# Substitutions in a minibinder against Hda

The target was the DnaA regulatory inactivator Hda from Sutterellaceae: MRFEQLPLDIVMEPAATLDNFIVGANGGALTCLRQMQEKGEPQLIYLWGESGVGKTHLAVAMGLKENDVPAFSADRLRYAVDDVDTLTEEGLDRLFALINEVRVHPGATLVMTGKKSPAEKFVRPDICTRLTWGAVFHIKPLEGDMWKAIAAQAKERGIEVTAEAENWMKNYLPRDIKTLSQLLNEMDRELLAKKKATVTIPALKAWLTKHGENL

The starting minibinder had 73 residues: DLIERIERLLPEKNNVFMARPPDEPDNIVFYVKDPDDPDSGDGYYEDAQFSKEYLSRYTDEQLEELIEGLSEQ

Co-folded model of the target and the binder:
């Protein structure tokens, strides 16, 4: 074990929190999630929307720990289940049980995500009904305020983005929050490893060459 | 009354509209005007849906915070 080298090998991504979610047009959802986190109500929230709008970030912030549906435990109050539209029949049976158990235990909470509204009846009826028992939010993609939000996130991490680099990003990168958050995480790790604090156009081009075909 | 409480809060935020879906009379839907989507017709889209029973458990402070969050653009 190379303990003295752990800081370079453990460039940790920032934990997904409600405070570092880029709000955009999702202020209502964020307010409701904060009320759940602080007060345990609503006990159930379903978030739906397109890939890349930040649903998994919110799920992680609210207690996502597994890729599968956990069983209810009296020692655990916060649950999350990501991408319910991809669950197997067995997974849906586990989700049915989890929803029912959370509902009858005060203080327990469950956040669920998916691609479609429950009104589209995209899974079996008993689950679609339960998805509506708390609150349902359509999570919208980040528009309009994207660069202000990205700039604030970079500043919070101590990263300088030059105006030239920012303009390049506006012209050449997809306008979605998952991609831009991944970029910031990668730049943070790379700049820290090189003992630098400035995102430059050469660094951005290198990142895009590495990731651009798989965006 | 939940409807009256919500209606009292809504006039301060001109971009949030409350409706009751005809197929689900026990639910409340909040519609939010999207100024960045001029092609949406009336300019509203569905933002959130709650059961009336569930929203009735909110305090006035919680309702205020929710409506303020919905009105942020």
């Amino acid at each position: 074990m190379r303990f003295e080298q752990l800081p370079l090998d453990i460039v940790m991504e920032p934990a997904a929190t409600l405070d570092n979610f880029i709000v955009g047009a999702n202020g209502g959802a964020l307010t409701c999630l904060r009320q759940m986190q602080e007060k345990g109500e609503p006990q159930l929230i379903y978030l739906w929307g397109e890939s890349g709008v930040g649903k998994t970030h919110l799920a992680v912030a609210m207690g996502l720990k597994e890729n599968d549906v956990p069983a209810f435990s009296a020692d655990r109050l916060r649950y999350a289940v990501d991408d319910v539209d991809t669950l197997t029949e067995e997974g849906l049976d586990r989700l049915f049980a989890l929803i029912n158990e959370v509902r009858v235990h005060p203080g327990a909470t469950l956040v669920m995500t998916g691609k479609k509204s429950p009104a589209e009846k995209f899974v079996r009826p008993d689950i679609c009904t339960r998805l509506t028992w708390g609150a349902v939010f359509h999570i919208k993609p980040l528009e309009g305020d994207m660069w202000k939000a990205i700039a604030a996130q970079a500043k919070e991490r101590g990263i300088e983005v030059t105006a030239e680099a920012e303009n390049w990003m506006k012209n050449y990168l997809p306008r979605d929050i998952k991609t831009l958050s991944q970029l910031l995480n990668e730049m943070d790790r790379e700049l820290l490893a090189k003992k630098k604090a400035t995102v430059t156009i050469p660094a951005l081009k290198a990142w895009l060459t590495k990731h651009g075909e798989n965006l | 009354d939940l409807i009256e409480r919500i209606e009292r809060l809504l006039p301060e935020k001109n971009n949030v509209f409350m409706a009751r879906p005809p197929d689900e009379p026990d639910n409340i839907v909040f519609y939010v005007k999207d100024p960045d989507d001029p092609d949406s017709g009336d300019g509203y889209y569905e933002d959130a849906q709650f059961s009336k029973e569930y929203l009735s458990r909110y305090t006035d402070e919680q309702l205020e915070e929710l409506i303020e969050g919905l009105s942020e653009q």

The site on Hda comprised a helical stretch from G27 to K39, a strand from A135 to H138, and neighbouring residues. All structures and binding effects here are model predictions, not experimental findings. Each trial altered the best design so far, called the template, beginning with one that could not be confidently placed on Hda.

## Trial 1: Q to E at position 62, E to Q at position 65

Predicted binding went up, and the variant became the template. With both substitutions in its third helix, the binder acquired a defined pose. Its E62 lay against target K39 and formed a salt bridge, while Q65 only grazed target T31 and Q35. Moving the negative charge within reach of the lysine plausibly helped.

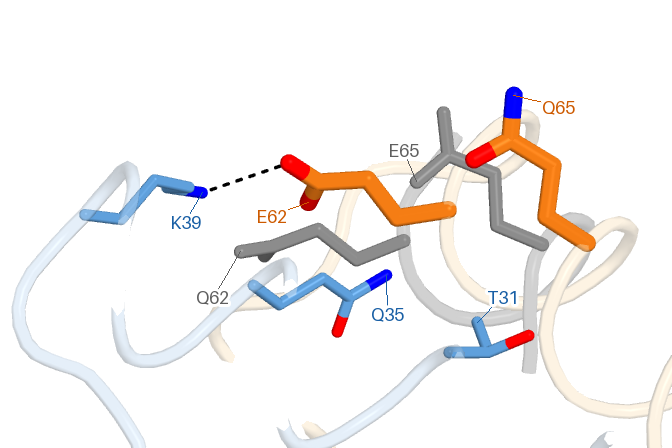
Q to E at position 62 and E to Q at position 65 near target T31, Q35 and K39, with old side chains gray, new ones orange and target residues blue. Each close-up shows one of several predicted models, with close polar atoms joined by dashes; the discussion ignores those that don't recur across predictions.

## Trial 2: A to G at position 19, E to Q at position 62, L to I at position 70

Modelled binding after these substitutions was greatly reduced, and they were dropped. The pose became uncertain. Glutamine removed the charge that had paired with target K39, but binder L70 had also rested on target G28, and glycine might have loosened the first strand, where A19 had no stable target contact.

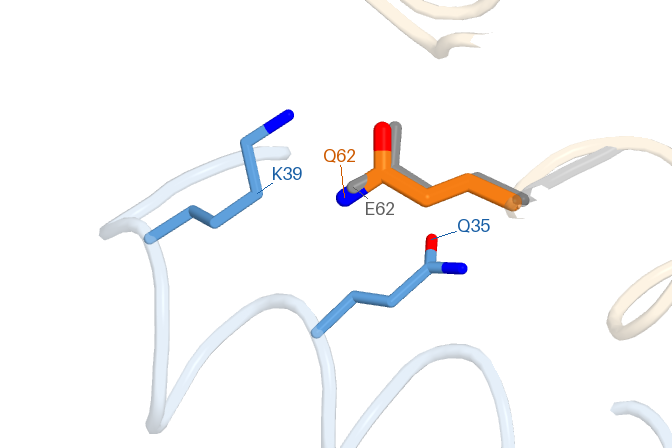
E to Q at position 62, overlaid on the template's pose, with target Q35 and K39.

## Trial 3: F to Y at position 50, E to Q at position 53, L to A at position 66

This binder was predicted to underperform the template and was set aside. No reliable pose emerged. Tyrosine added a hydroxyl to a ring that had touched target C32, A135 and F137, glutamine gave up a salt bridge to target R103, and alanine shortened the side chain covering target G28.

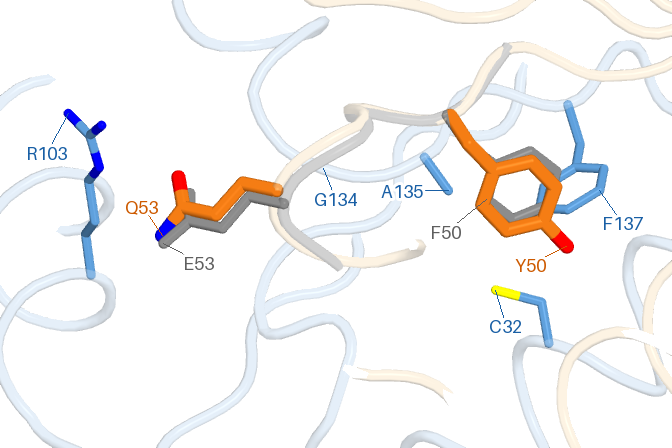
F to Y at position 50 and E to Q at position 53, with target C32, R103, A135 and F137.

## Trial 4: Y to F at position 45, R to Y at position 57, E to K at position 72

The computed call was strongly unfavorable, so the template stayed. The variant could not be placed with confidence. Binder Y45 had leaned on target K140, and E72 had only brushed target G24 and A25. The clearest chemical loss was the charge of R57, which had paired with target E41.

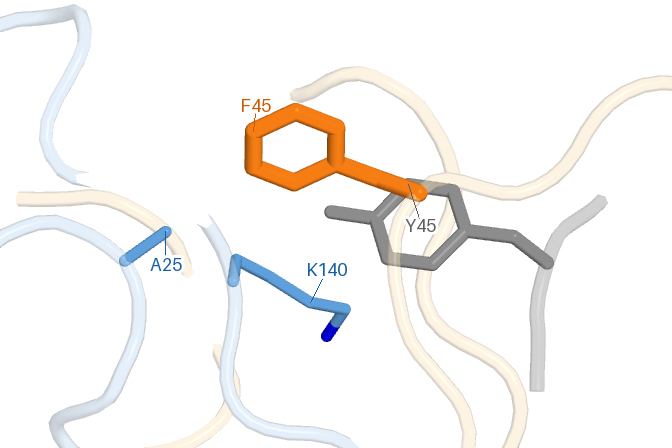
Y to F at position 45, overlaid on the template's pose, with target A25 and K140.

## Trial 5: D to T at position 47, L to M at position 70

The predicted effect on affinity was highly beneficial, and both substitutions were carried forward. In the third strand, position 47 traded a salt bridge to target K140 for a backbone hydrogen bond with target H138, consistent with threonine's preference for strands. Binder D37 and D39 now paired with that lysine, and D39 also contacted target H138. Binder M70 only skimmed target G27 and G28.

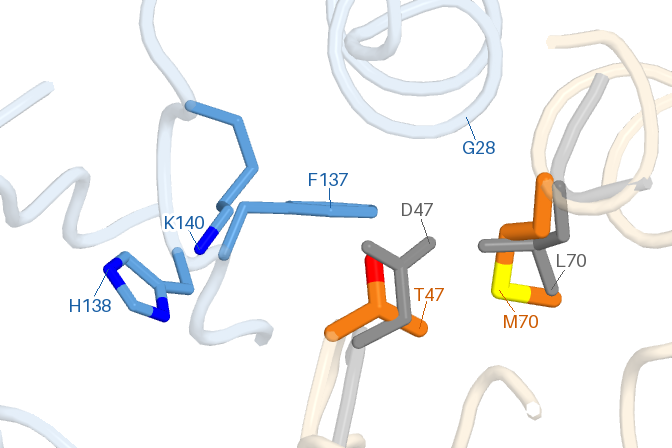
D to T at position 47 and L to M at position 70, with target G28, F137, H138 and K140.

## Trial 6: F to L at position 50, G to V at position 69

The modelled interaction lost much strength, and the pair was discarded. Leucine kept target A135 but no longer reached C32 or F137. Valine sat against target G27, and the backbone hydrogen bond from binder G69 to target G28 disappeared, perhaps because a side chain forced the helices apart. Binder D39 also lost its contacts, while new ones appeared at target K121 and T132.

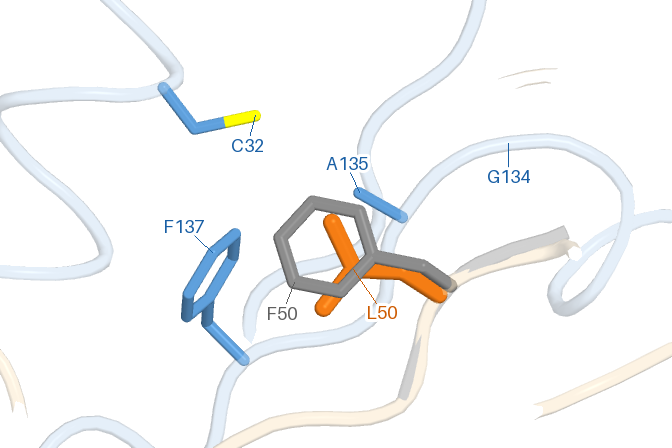
F to L at position 50, with target C32, A135 and F137.

## Trial 7: A to L at position 48, G to N at position 69

Predicted binding went down sharply, leaving the template in place. No convincing pose remained. Binder A48 had fitted against target F137, and G69 had met target G28 backbone to backbone, so either larger residue could have crowded the interface.

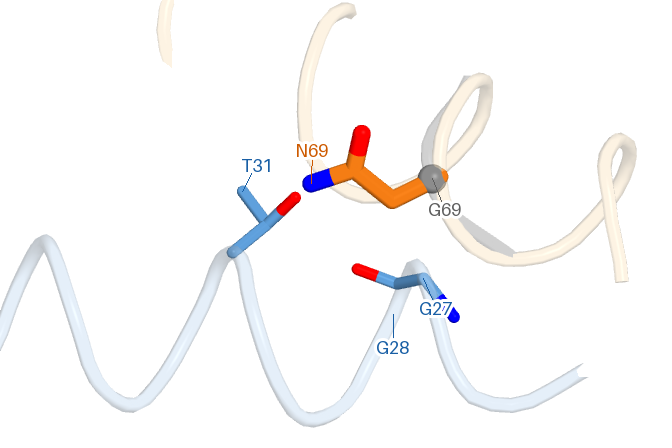
G to N at position 69, overlaid on the template's pose, with target G27, G28 and T31.

## Trial 8: P to A at position 11, F to V at position 50, Q to N at position 73

Computed binding after these substitutions improved, and all three entered the template. Position 11, in the first helix, made no lasting target contact either way, and the binder's last residue shifted its light touch from target A25 to G24. Valine contacted target A135, giving up C32 and F137. The contacts did not explain the gain, though valine suits a strand and alanine a helix.

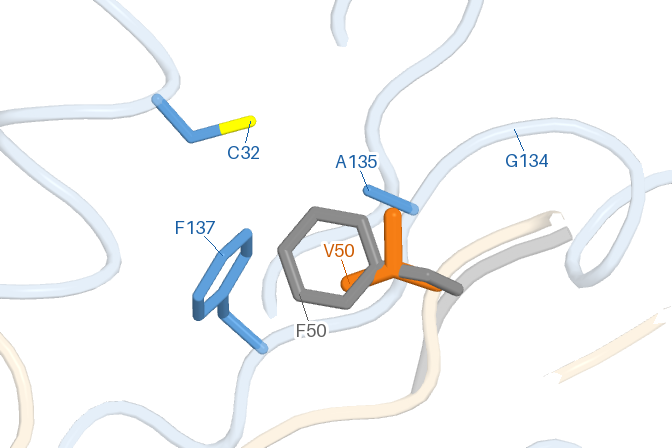
F to V at position 50, with target C32, A135 and F137.

## Trial 9: T to V at position 47, R to L at position 57

This binder was expected to fall far short of the template and was not kept. Valine preserved the backbone bond to target H138. Leucine touched target E41 but could not replace arginine's salt bridge, and the neighbouring binder Y58 lost its hold on target Q35. That made position 57 the likelier cause.

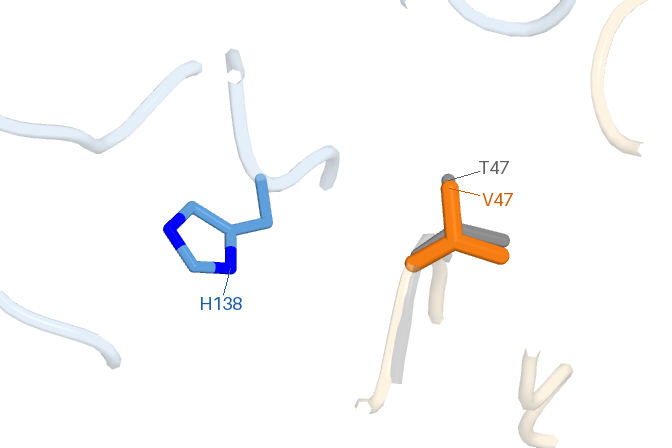
T to V at position 47, with target H138.

## Trial 10: T to D at position 47, Q to F at position 49

The model's call was unfavorable, and the template stood. Both backbone bonds survived, aspartate regained target K140, phenylalanine lay against target V136, and binder E53 paired with target R103. These added contacts did not account for the decline, though aspartate's poor fit to strands may have contributed.

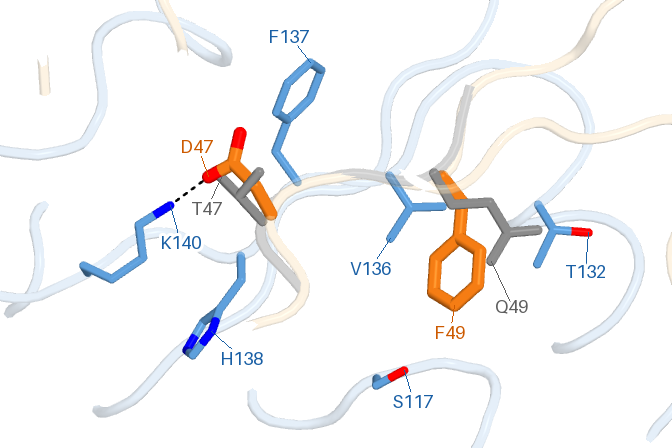
T to D at position 47 and Q to F at position 49, with target V136, H138 and K140.

## Trial 11: A to G at position 48, Y to A at position 54, Q to E at position 65

The expected effect on affinity was detrimental, so none was retained. Glycine made only slight contact with target F137. Alanine kept target P42 but lost E41 and G134, which the tyrosine had covered. Position 65 stayed peripheral. Binder T47 also lost its bond to target H138, suggesting a loosened strand.

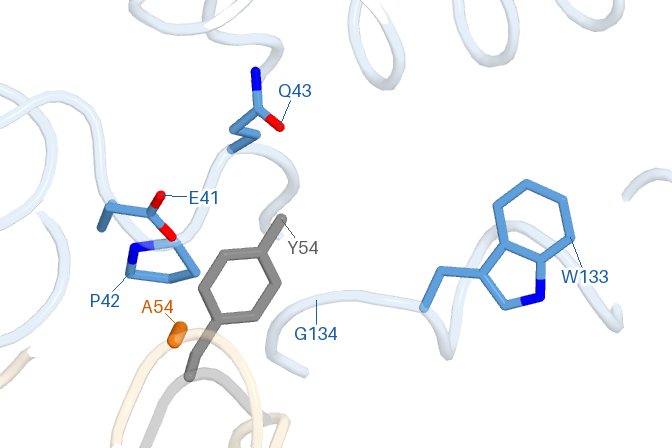
Y to A at position 54, with target E41, P42 and G134.

## Trial 12: A to G at position 48, E to S at position 53, E to L at position 62

The predicted interaction was far weaker than the template's, and the variant was dropped. Glycine again weakened the contact with target F137, and serine lost a marginal one with target R103. Leucine rested on target Q35 but gave up glutamate's hydrogen bond there and its salt bridge to target K39. Binder Y58 also lost its hydrogen bond to Q35.

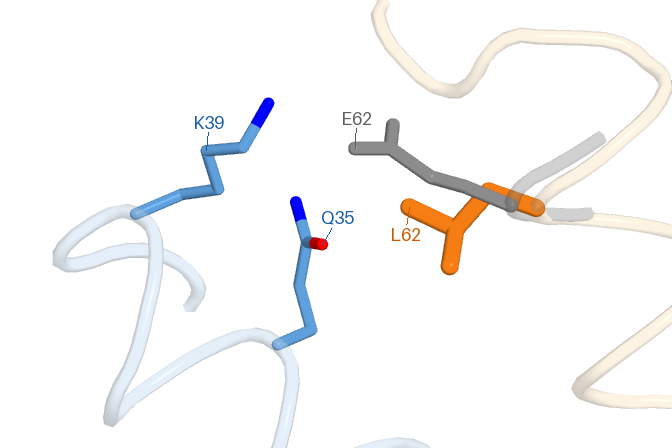
E to L at position 62, with target Q35 and K39.

## Trial 13: L to I at position 66, G to L at position 69

Modelled binding went down steeply, and neither substitution was kept. The pose was unresolved. Both binder positions had faced target G28, whose lack of a side chain allows a close approach, and leucine at 69 probably obstructed it. Isoleucine's early branch may also have fitted poorly.

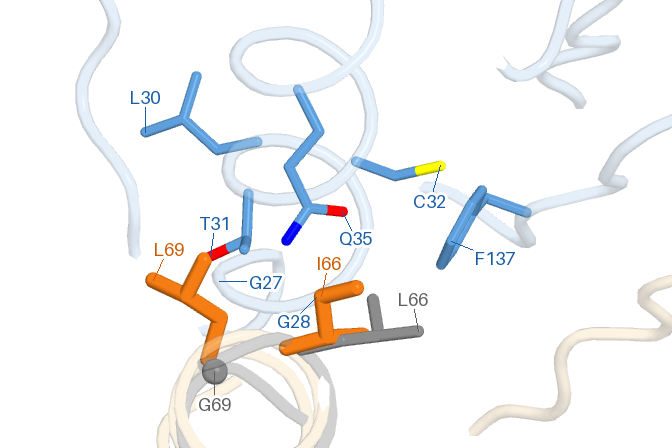
L to I at position 66 and G to L at position 69, overlaid on the template's pose, with target G27, G28 and T31.

## Trial 14: E to K at position 62, M to T at position 70

Predicted binding after this pair was much reduced, and the template remained. There was no dependable pose. Lysine put a positive charge where glutamate had paired with target K39, making repulsion a reasonable suspect. Binder M70 had contributed little direct contact.

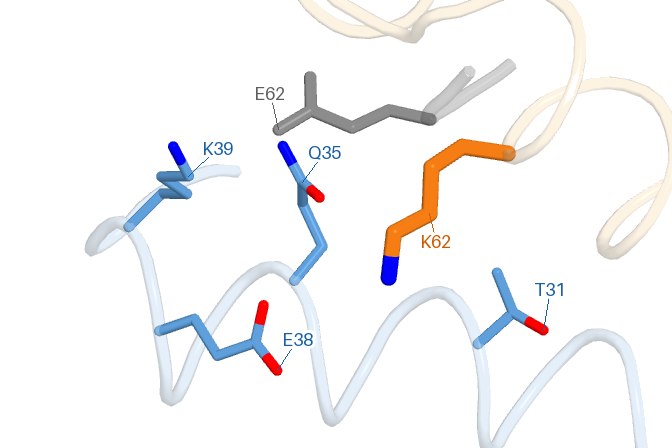
E to K at position 62, with target Q35, E38 and K39.

## Trial 15: Y to E at position 58, G to F at position 69

This binder was computed to underperform the template by a wide margin and was discarded. Its placement was uncertain. Glutamate removed a loop tyrosine that had both lain against and hydrogen-bonded to target Q35, while phenylalanine introduced a bulky ring at the close approach to target G28.

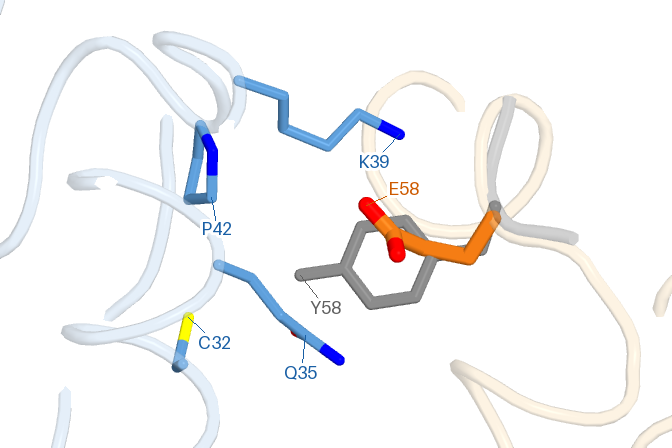
Y to E at position 58, overlaid on the template's pose, with target Q35, K39 and P42.

## Trial 16: T to L at position 47, Y to F at position 54, E to I at position 62

The predicted call was roughly neutral, so the template was retained. Leucine kept the backbone bond to target H138, and phenylalanine kept the contacts with target E41, P42 and G134. Isoleucine lay against target Q35 without the salt bridge to K39, so that bridge appeared dispensable here. New packing of binder V50 on target F137 and R57 on target E41 may have compensated.

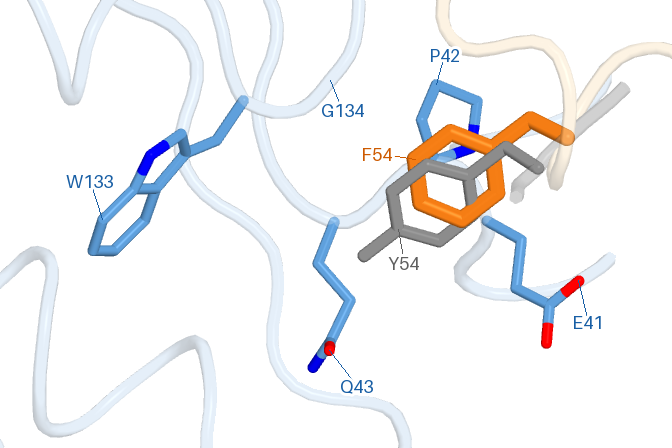
Y to F at position 54, with target E41, P42 and G134.

## Trial 17: E to R at position 46, L to E at position 66, N to A at position 73

The modelled effect on affinity was severely detrimental, and the variant was set aside. No pose could be trusted. Binder E46 and N73 had only grazed target H138 and G24, respectively. Suspicion therefore fell on position 66, where a charge replaced the nonpolar side chain against target G28.

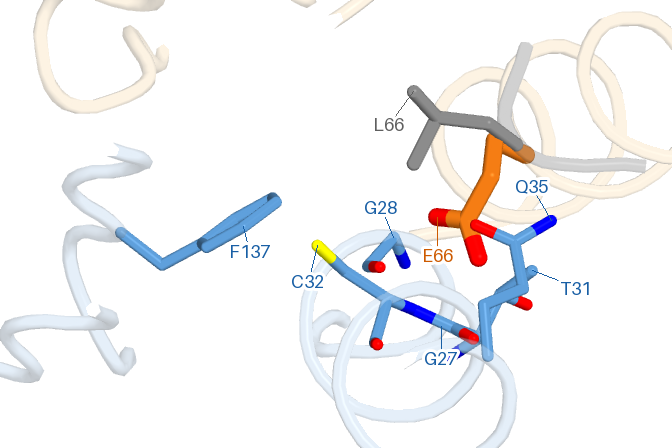
L to E at position 66, overlaid on the template's pose, with target G28, C32 and F137.

## What the predictions favor against Hda

The best design came from trial 8 and carried the substitutions of trials 1, 5 and 8. It had a confident interface and was predicted to bind far better than the start: DLIERIERLLAEKNNVFMARPPDEPDNIVFYVKDPDDPDSGDGYYETAQVSKEYLSRYTDEELEQLIEGMSEN

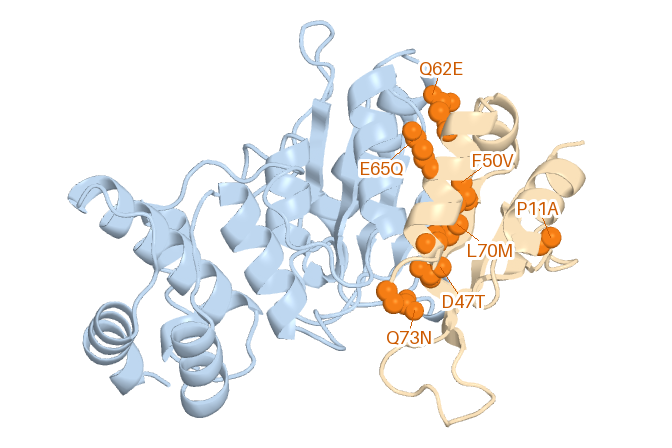
The final complex, with the target pale blue, the binder pale orange and side chains differing from the start as orange spheres.

Because substitutions always came in groups, individual preferences remain inferences. The predictions favored a binder strand paired with the target's, with T47, Q49 and S51 bonded backbone to backbone to target H138, V136 and G134. Threonine fared better than aspartate at 47. Compact nonpolar A48 and V50 met target F137 and A135, and Y45 leaned on target K140.

Beyond the strand, the predictions favored an aromatic ring at binder position 54 over target P42, arginine at 57 for target E41, and tyrosine at 58 for target Q35. Glutamate at 62 suited target K39, although isoleucine was tolerated in one combination. Leucine at 66 and glycine at 69 fitted against target G28.

The clearest thing to avoid was a side chain at binder position 69, since every variant with one was predicted to bind far worse. The predictions also argued against glycine or leucine at 48, losing the charge at 57, lysine at 62, and shortening or charging position 66.